Designing a minibinder against a clostridial DUF739 family protein

The chemical problem at this site is to cover a hydrophobic surface while accommodating the polar groups around it. The target, a DUF739 family protein from Clostridia (possibly a single domain of it), presents I50, I51, I61, I64 and P65 on helices and the rings of Y3, F5 and F69 on loops. Beside them lie Q47, N62, T70 and the acids E44, D55 and E71. The structures here are computer models, and every effect on binding is a prediction drawn from them, not a measurement.

Target sequence: MDYIFDYSKLKGRTKEQGWTQEAIAERIGISSSAYSTKINNIYEFTQNEIIAIIDCLDIPINEIPAYFFTEKVQKTKQKERTMMNERN

Starting binder sequence: NISEEEEEELRRLAKKMIKRVKELEKEGPEGRPRYRFLRFILEILKEMEPERAYRIAQEIKEVLQ

A model of the two together, with the target as the first chain:
């Protein structure tokens, strides 16, 4: 498996506050299928999507790295050199 | 609207963010999550109203230290 980010904390917060993934996707203005592709590391969340999500879930801005930028810890930290959208 | 003092602080923090981003670029993979976060912050601060931008900058102040 080649997951880049660990969204477990995001998924937990969503469930804790009573949102379905479909409801959250609708609230931030994207389709459920688009949301699914992002939560499954097929595409990255945009900046506006992240802002909409944190507004919806009442996430403090300083916690964004924990929810959106936590890389999977398994053996795959070496994958950073091959991420499609990444330079540096 | 924000006060002159708050605007000055926002400008100061933005300069620190830019400086920190340049340092994180040099750290390579270990700096990448913080680099992405600060780049994200800098991009959204350009589009936000000053009052919201000030609050965001204050919330991330510790990351800059």

The 65-residue binder meets the target with its second and third helices. Helix 2 supplies R36, F37, F40, I41 and I44, and helix 3 supplies R52, I56 and E59. Each round edits the working design, the best so far, and is judged against it. Edited residues always belong to the binder.

Round 1. F40→Y and I44→Y are made together on helix 2. F40 packs against the target's Q47, I50, I51 and I64, and I44 against its Q47 and I51. The variant is predicted to bind more weakly and is set aside. Modelling finds no reliable placement for it. Added bulk and hydroxyl groups may suit this largely nonpolar surface poorly, but the round cannot separate the two edits.

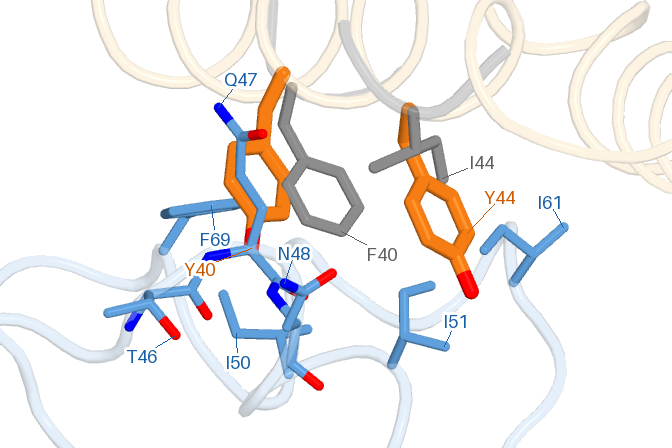
F40→Y and I44→Y are laid onto the earlier design's pose near target Q47, I50 and I51, with old side chains gray, new ones orange and target residues blue. Throughout, dashed lines are the polar contacts of just the one model drawn; the text goes by what most predictions agree on, which may be fewer bonds.

Round 2. R32→D reverses a charge on helix 2, where the arginine only grazes the target's E71. The result is a predicted loss, and R32 stays. The variant has no dependable pose to inspect, but an aspartate would bring negative charge toward E71, so repulsion is a plausible cause.

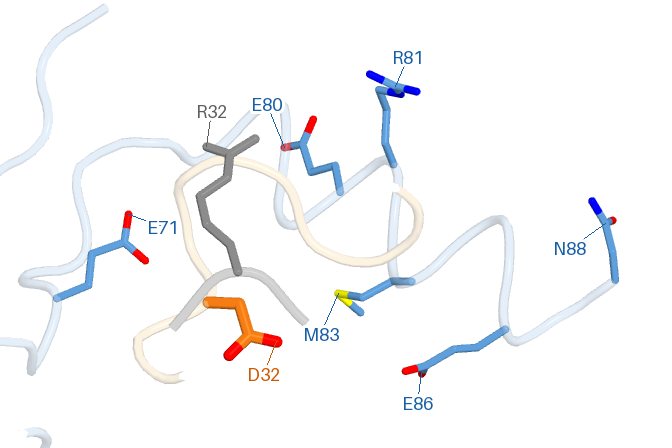
R32→D is shown with target E71, E80, R81 and E86.

Round 3. F40→Y is made alone, adding a hydroxyl to the ring that lies against target Q47, I50, I51 and I64. The edit is expected to hurt and is not kept. The binder's position again becomes uncertain, so this edit is enough to cause trouble without I44→Y. The hydroxyl probably lacks room or a hydrogen-bond partner among the isoleucines.

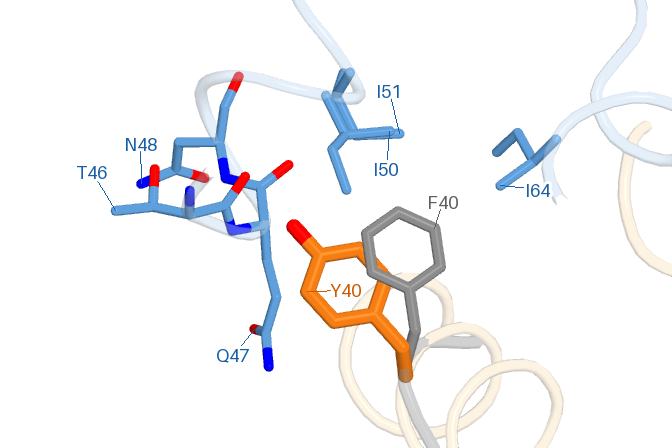
F40→Y is laid onto the earlier design's pose beside target Q47, I50, I51 and I64.

Round 4. F37→Y adds the same hydroxyl one helical turn earlier, where the phenylalanine rests on the target's I64, P65 and F69. This variant is predicted to bind more weakly, and F37 remains. No trustworthy complex emerges. Those target side chains are all hydrocarbon, so a hydroxyl buried among them would likely give up water and get little in return.

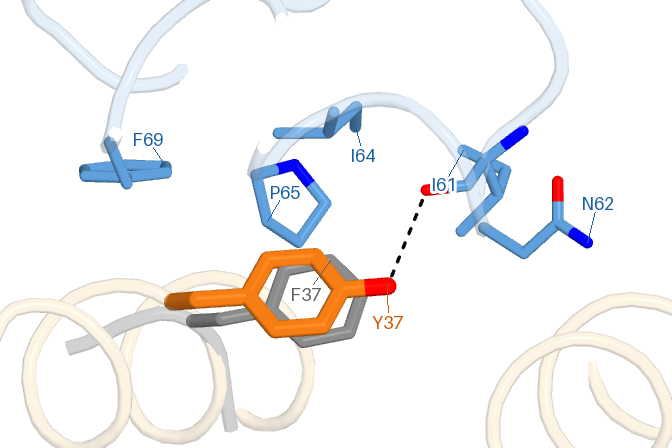
F37→Y is shown among target I61, I64, P65 and F69.

Round 5. P29→N and R36→Q both alter helix 2. P29 has no lasting contact with the target, while R36 lies against target F5 and F69 and forms a salt bridge with target E44. The pair gives a predicted loss and is dropped. The model cannot settle on an arrangement. Losing the arginine's charge is a reasonable suspect, though replacing the proline could also disturb the helix.

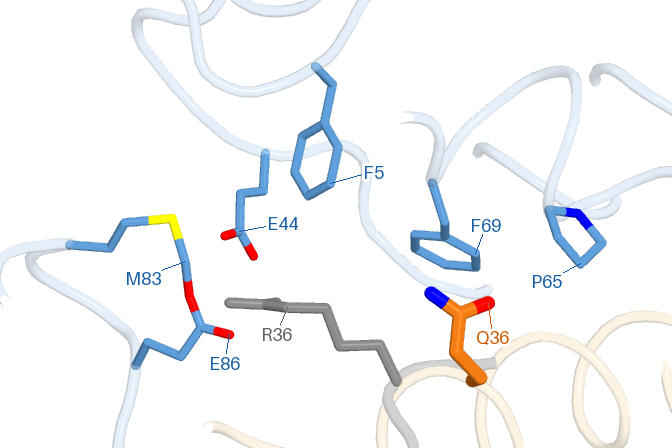
R36→Q is laid onto the earlier design's pose near target F5, E44 and F69.

Round 6. I44→E puts an acid in place of the isoleucine that touches the target's Q47 and I51. Binding is predicted to be weaker, so I44 is retained. With no well-defined pose, the explanation rests on chemistry: glutamate is costly to remove from water and probably makes a poor cover for target I51.

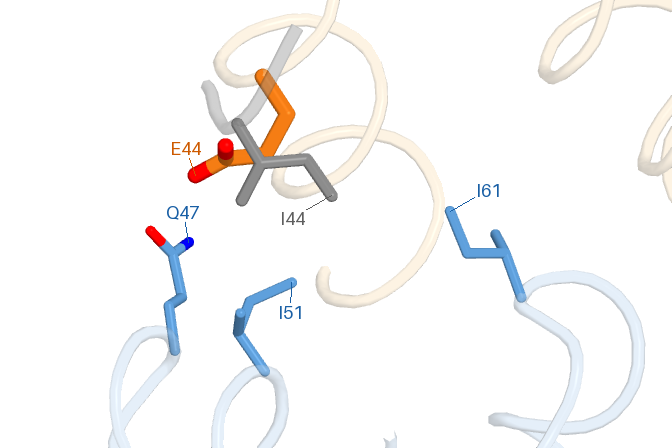
I44→E is shown with target Q47, I51 and I61.

Round 7. F37→L exchanges the ring on target I64, P65 and F69 for a smaller, branched hydrocarbon. The edit is expected to hurt, and the working design is unchanged. The variant cannot be docked with any certainty. Since leucine is also nonpolar, hydrophobicity alone seems insufficient, and with round 4 this suggests a need for the size and flat face of an unsubstituted ring.

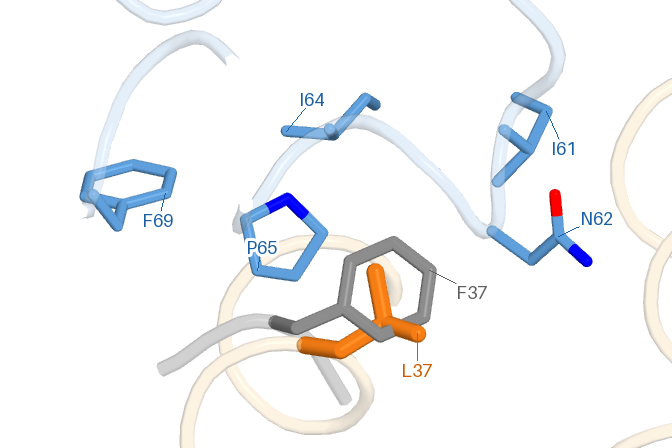
F37→L is shown beside target I64, P65 and F69.

Round 8. R36→K and F40→M are combined. R36 contacts the target's F5, F69 and E44, and F40 its Q47, I50, I51 and I64. The outcome is a predicted loss, and neither edit is kept. The binding geometry is unresolved. Lysine keeps the charge and methionine the nonpolar character, but each gives up a flat group for a flexible chain, and either could be responsible.

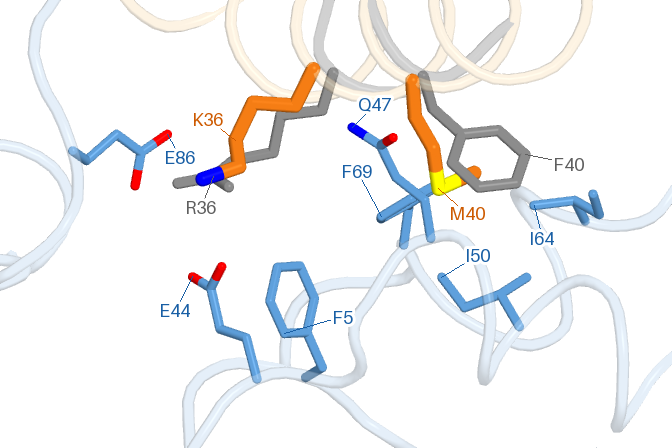
F40→M and R36→K are laid onto the earlier design's pose with target F5, E44, Q47, I50, I64 and F69.

Round 9. R52→V, on helix 3, replaces the arginine that forms a salt bridge with the target's D55. The variant is predicted to bind more weakly and is discarded. Its placement is unreliable. Valine is short and uncharged and cannot pair with D55, which suggests that this salt bridge helps to position the binder.

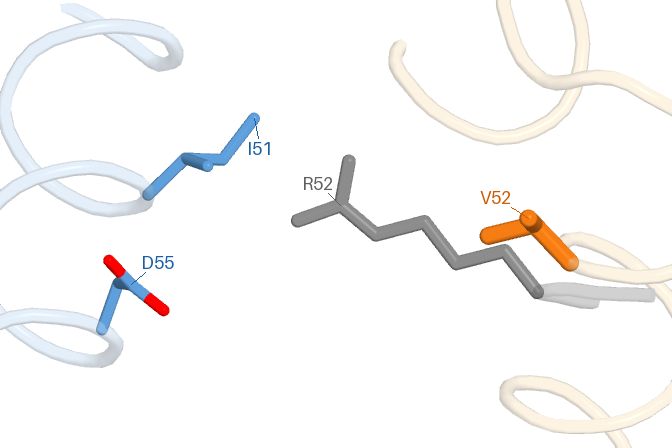
R52→V is shown with target I51 and D55.

Round 10. R32→A trims the arginine that brushes target E71 down to a methyl group. Predicted binding is essentially unchanged, and the working design keeps R32. The alanine makes no persistent contact with the target. The arginine therefore seems to contribute little in this design, and the loss in round 2 more likely comes from adding aspartate than from removing arginine.

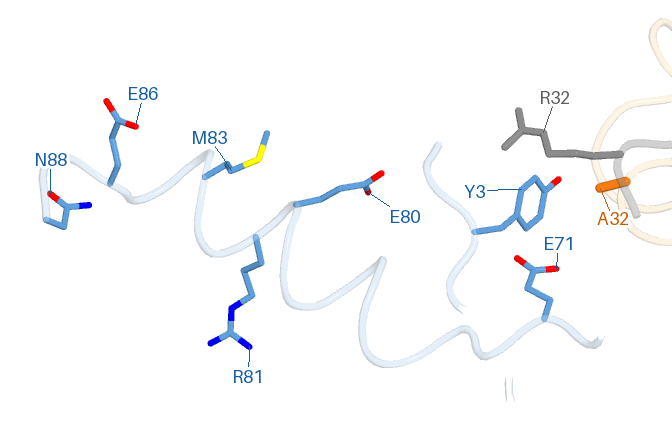
R32→A is shown with target Y3, E71 and nearby residues.

Round 11. P33→Q replaces a helix 2 proline that only just reaches the target's F69. The result is a large predicted gain, and the variant becomes the working design. Q33 packs against target P65 and F69 and hydrogen-bonds to their backbone and to T70. The binder's R36 also changes salt-bridge partner, from target E44 to E71. Glutamine probably succeeds because its amide can reach and donate to backbone carbonyls, which proline cannot do. Removing proline may also steady the helix.

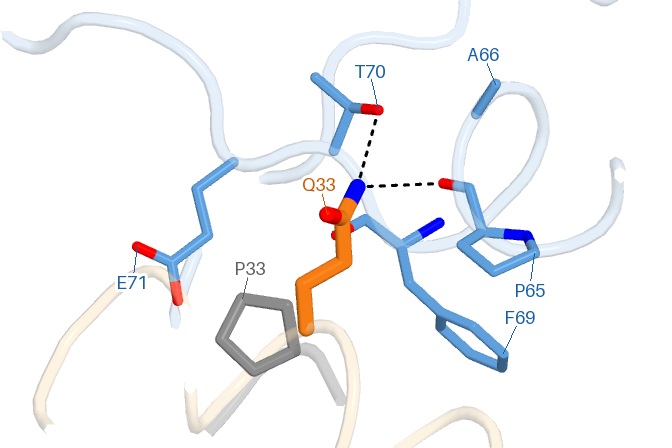
P33→Q is shown with target P65, A66, F69, T70 and E71.

Round 12. F40→Y is made on the design carrying Q33, in which F40 touches target F69 as well as Q47, I50, I51 and I64. The variant is predicted to bind much more weakly and is not adopted. Once more it has no convincing pose. The hydrogen bonds from Q33 apparently cannot make up for a hydroxyl in this hydrophobic patch.

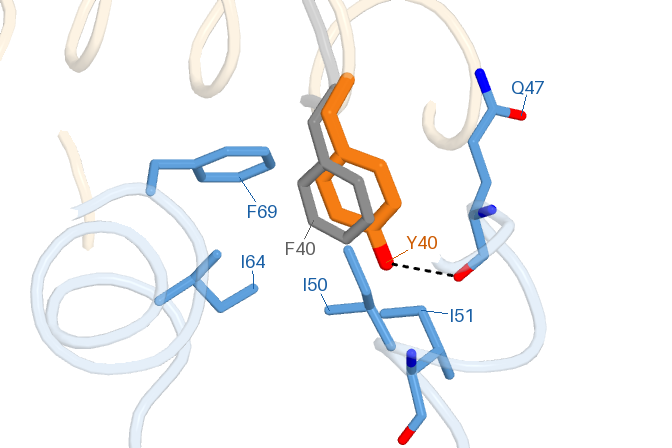
F40→Y is shown among target Q47, I50, I51, I64 and F69.

Round 13. F37→T puts a small, hydroxyl-bearing side chain where the ring now contacts the target's I61, I64, P65 and F69. A large predicted loss follows, so F37 stays. The model gives no secure position for the binder. Threonine would probably leave much of this surface uncovered, and its branching is unfavorable in a helix.

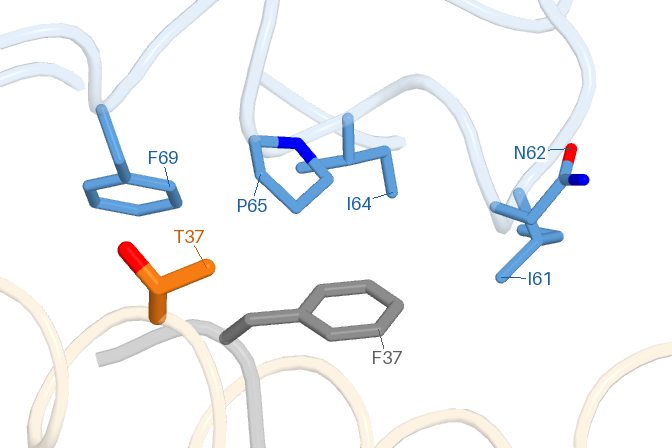
F37→T is shown with target I61, I64, P65 and F69.

Round 14. F37→N substitutes a short amide for the same ring, against target I61, I64, P65 and F69. It is expected to hurt badly and is dropped. The complex is again poorly defined. Tyrosine, leucine, threonine and asparagine all fare worse here, consistent with a site that needs both the shape and the nonpolar surface of phenylalanine.

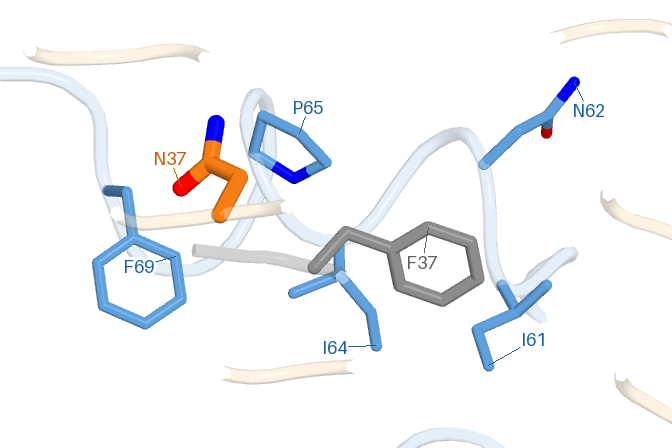
F37→N is shown beside target I61, N62, I64, P65 and F69.

Round 15. E43→S shortens and neutralizes a helix 2 residue that leans on the target's Q47. The variant is predicted to bind more tightly, and S43 joins Q33 in the working design. The serine forms a hydrogen bond with Q47. A small hydroxyl seems to meet that amide better than a long, mobile acid does, and shedding negative charge near a site bordered by acids may contribute.

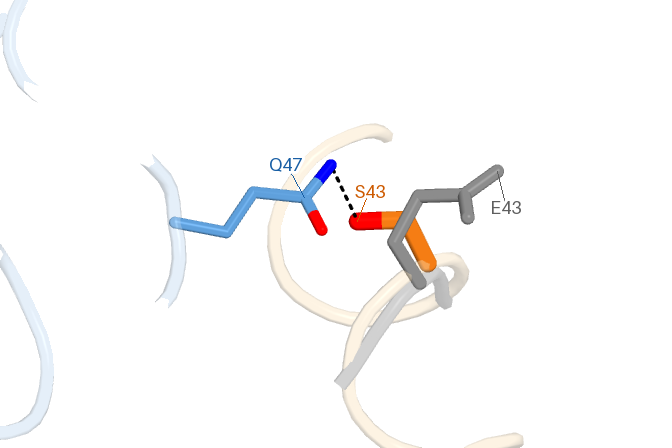
E43→S is shown next to target Q47.

Round 16. F40→H offers a smaller, nitrogen-containing ring in place of the one now packed on target Q47, I50, I64 and F69. The predicted loss is large, and F40 is retained. No clear binding mode is found. Histidine and tyrosine both keep a ring while adding polarity, so aromatic character alone appears inadequate at this position.

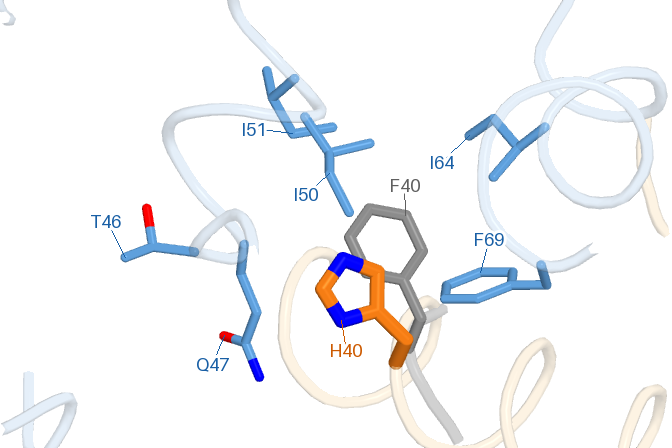
F40→H is laid onto the earlier design's pose near target Q47, I50, I64 and F69.

Round 17. I60→V and E62→K are made together on helix 3. I60 lightly touches the target's I61, and E62 has no regular partner on the target. The pair is expected to help, and both edits enter the working design. V60 just reaches target I61 and N62, while K62 still makes no sustained contact. These contacts do not explain the gain. A more positive binder or altered helix packing might, but neither edit can be credited separately.

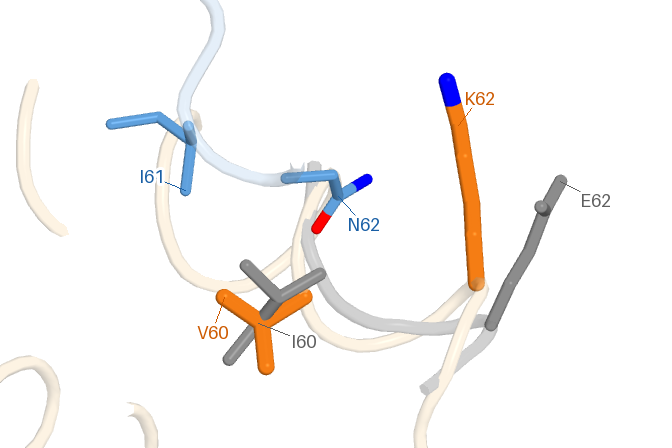
I60→V and E62→K are shown with target I61 and N62.

Round 18. N1→S changes the binder's first residue, in a loop, and Y35→Q changes a position on helix 2. Neither original residue has a consistent contact with the target. Predicted binding stays about the same, and the edits are not carried forward. The replacements also stay clear of the target. The binder's Q33 loses its hydrogen bond to the backbone of target F69, with no evident net cost.

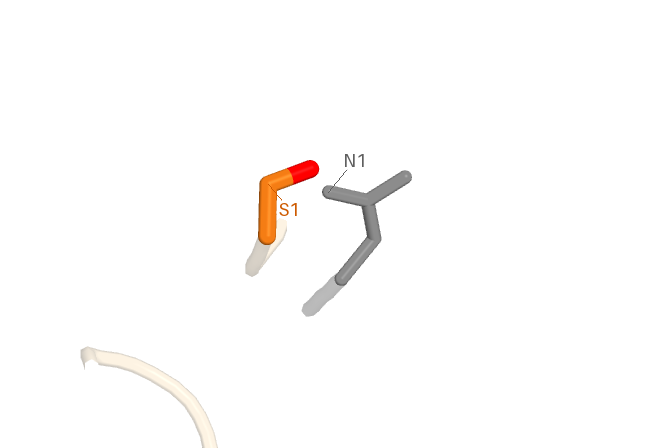
N1→S is shown, with no target residue close enough to be drawn.

The best design overall comes from round 17 and carries P33→Q, E43→S, I60→V and E62→K. It is predicted to bind much more tightly than the starting design, and its interface is modelled with confidence.

Final binder sequence: NISEEEEEELRRLAKKMIKRVKELEKEGPEGRQRYRFLRFILSILKEMEPERAYRIAQEVKKVLQ

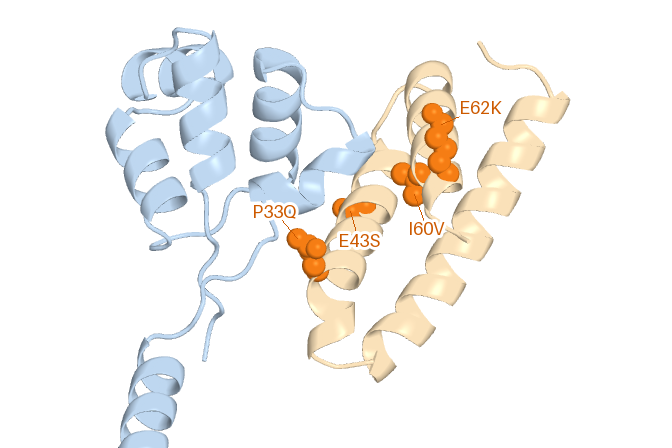
The whole final complex is shown with the target pale blue, the binder pale orange and the side chains that differ from the start as orange spheres.

The predictions favor a hydrophobic core built on two binder phenylalanines: F37 against target I61, I64 and P65, and F40 against target Q47, I50, I64 and F69. Nonpolar side chains extend this core, with the binder's I44 and M48 on target I51 and its I56 on target I61. M48 and I56 are never edited, so their roles rest on modelled contacts alone.

Around the core, the predictions favor polar side chains matched to particular partners. Glutamine at binder position 33, the largest predicted gain, engages the target's backbone and T70, and serine at 43 pairs with target Q47. The binder's R52 meets target D55, while its R36 spans target Y3, F5 and F69 and pairs with E71. R36 is only ever replaced alongside another edit, so the case for it is less direct. Binder R32 also reaches target Y3 and E71 in the final model, although alanine serves about as well earlier on. V60 and K62 are supported only as a pair.

The predictions argue against smaller or more polar replacements for the binder's F37 and F40, even tyrosine, against acids at binder positions 32 and 44, and against giving up the salt bridge to target D55.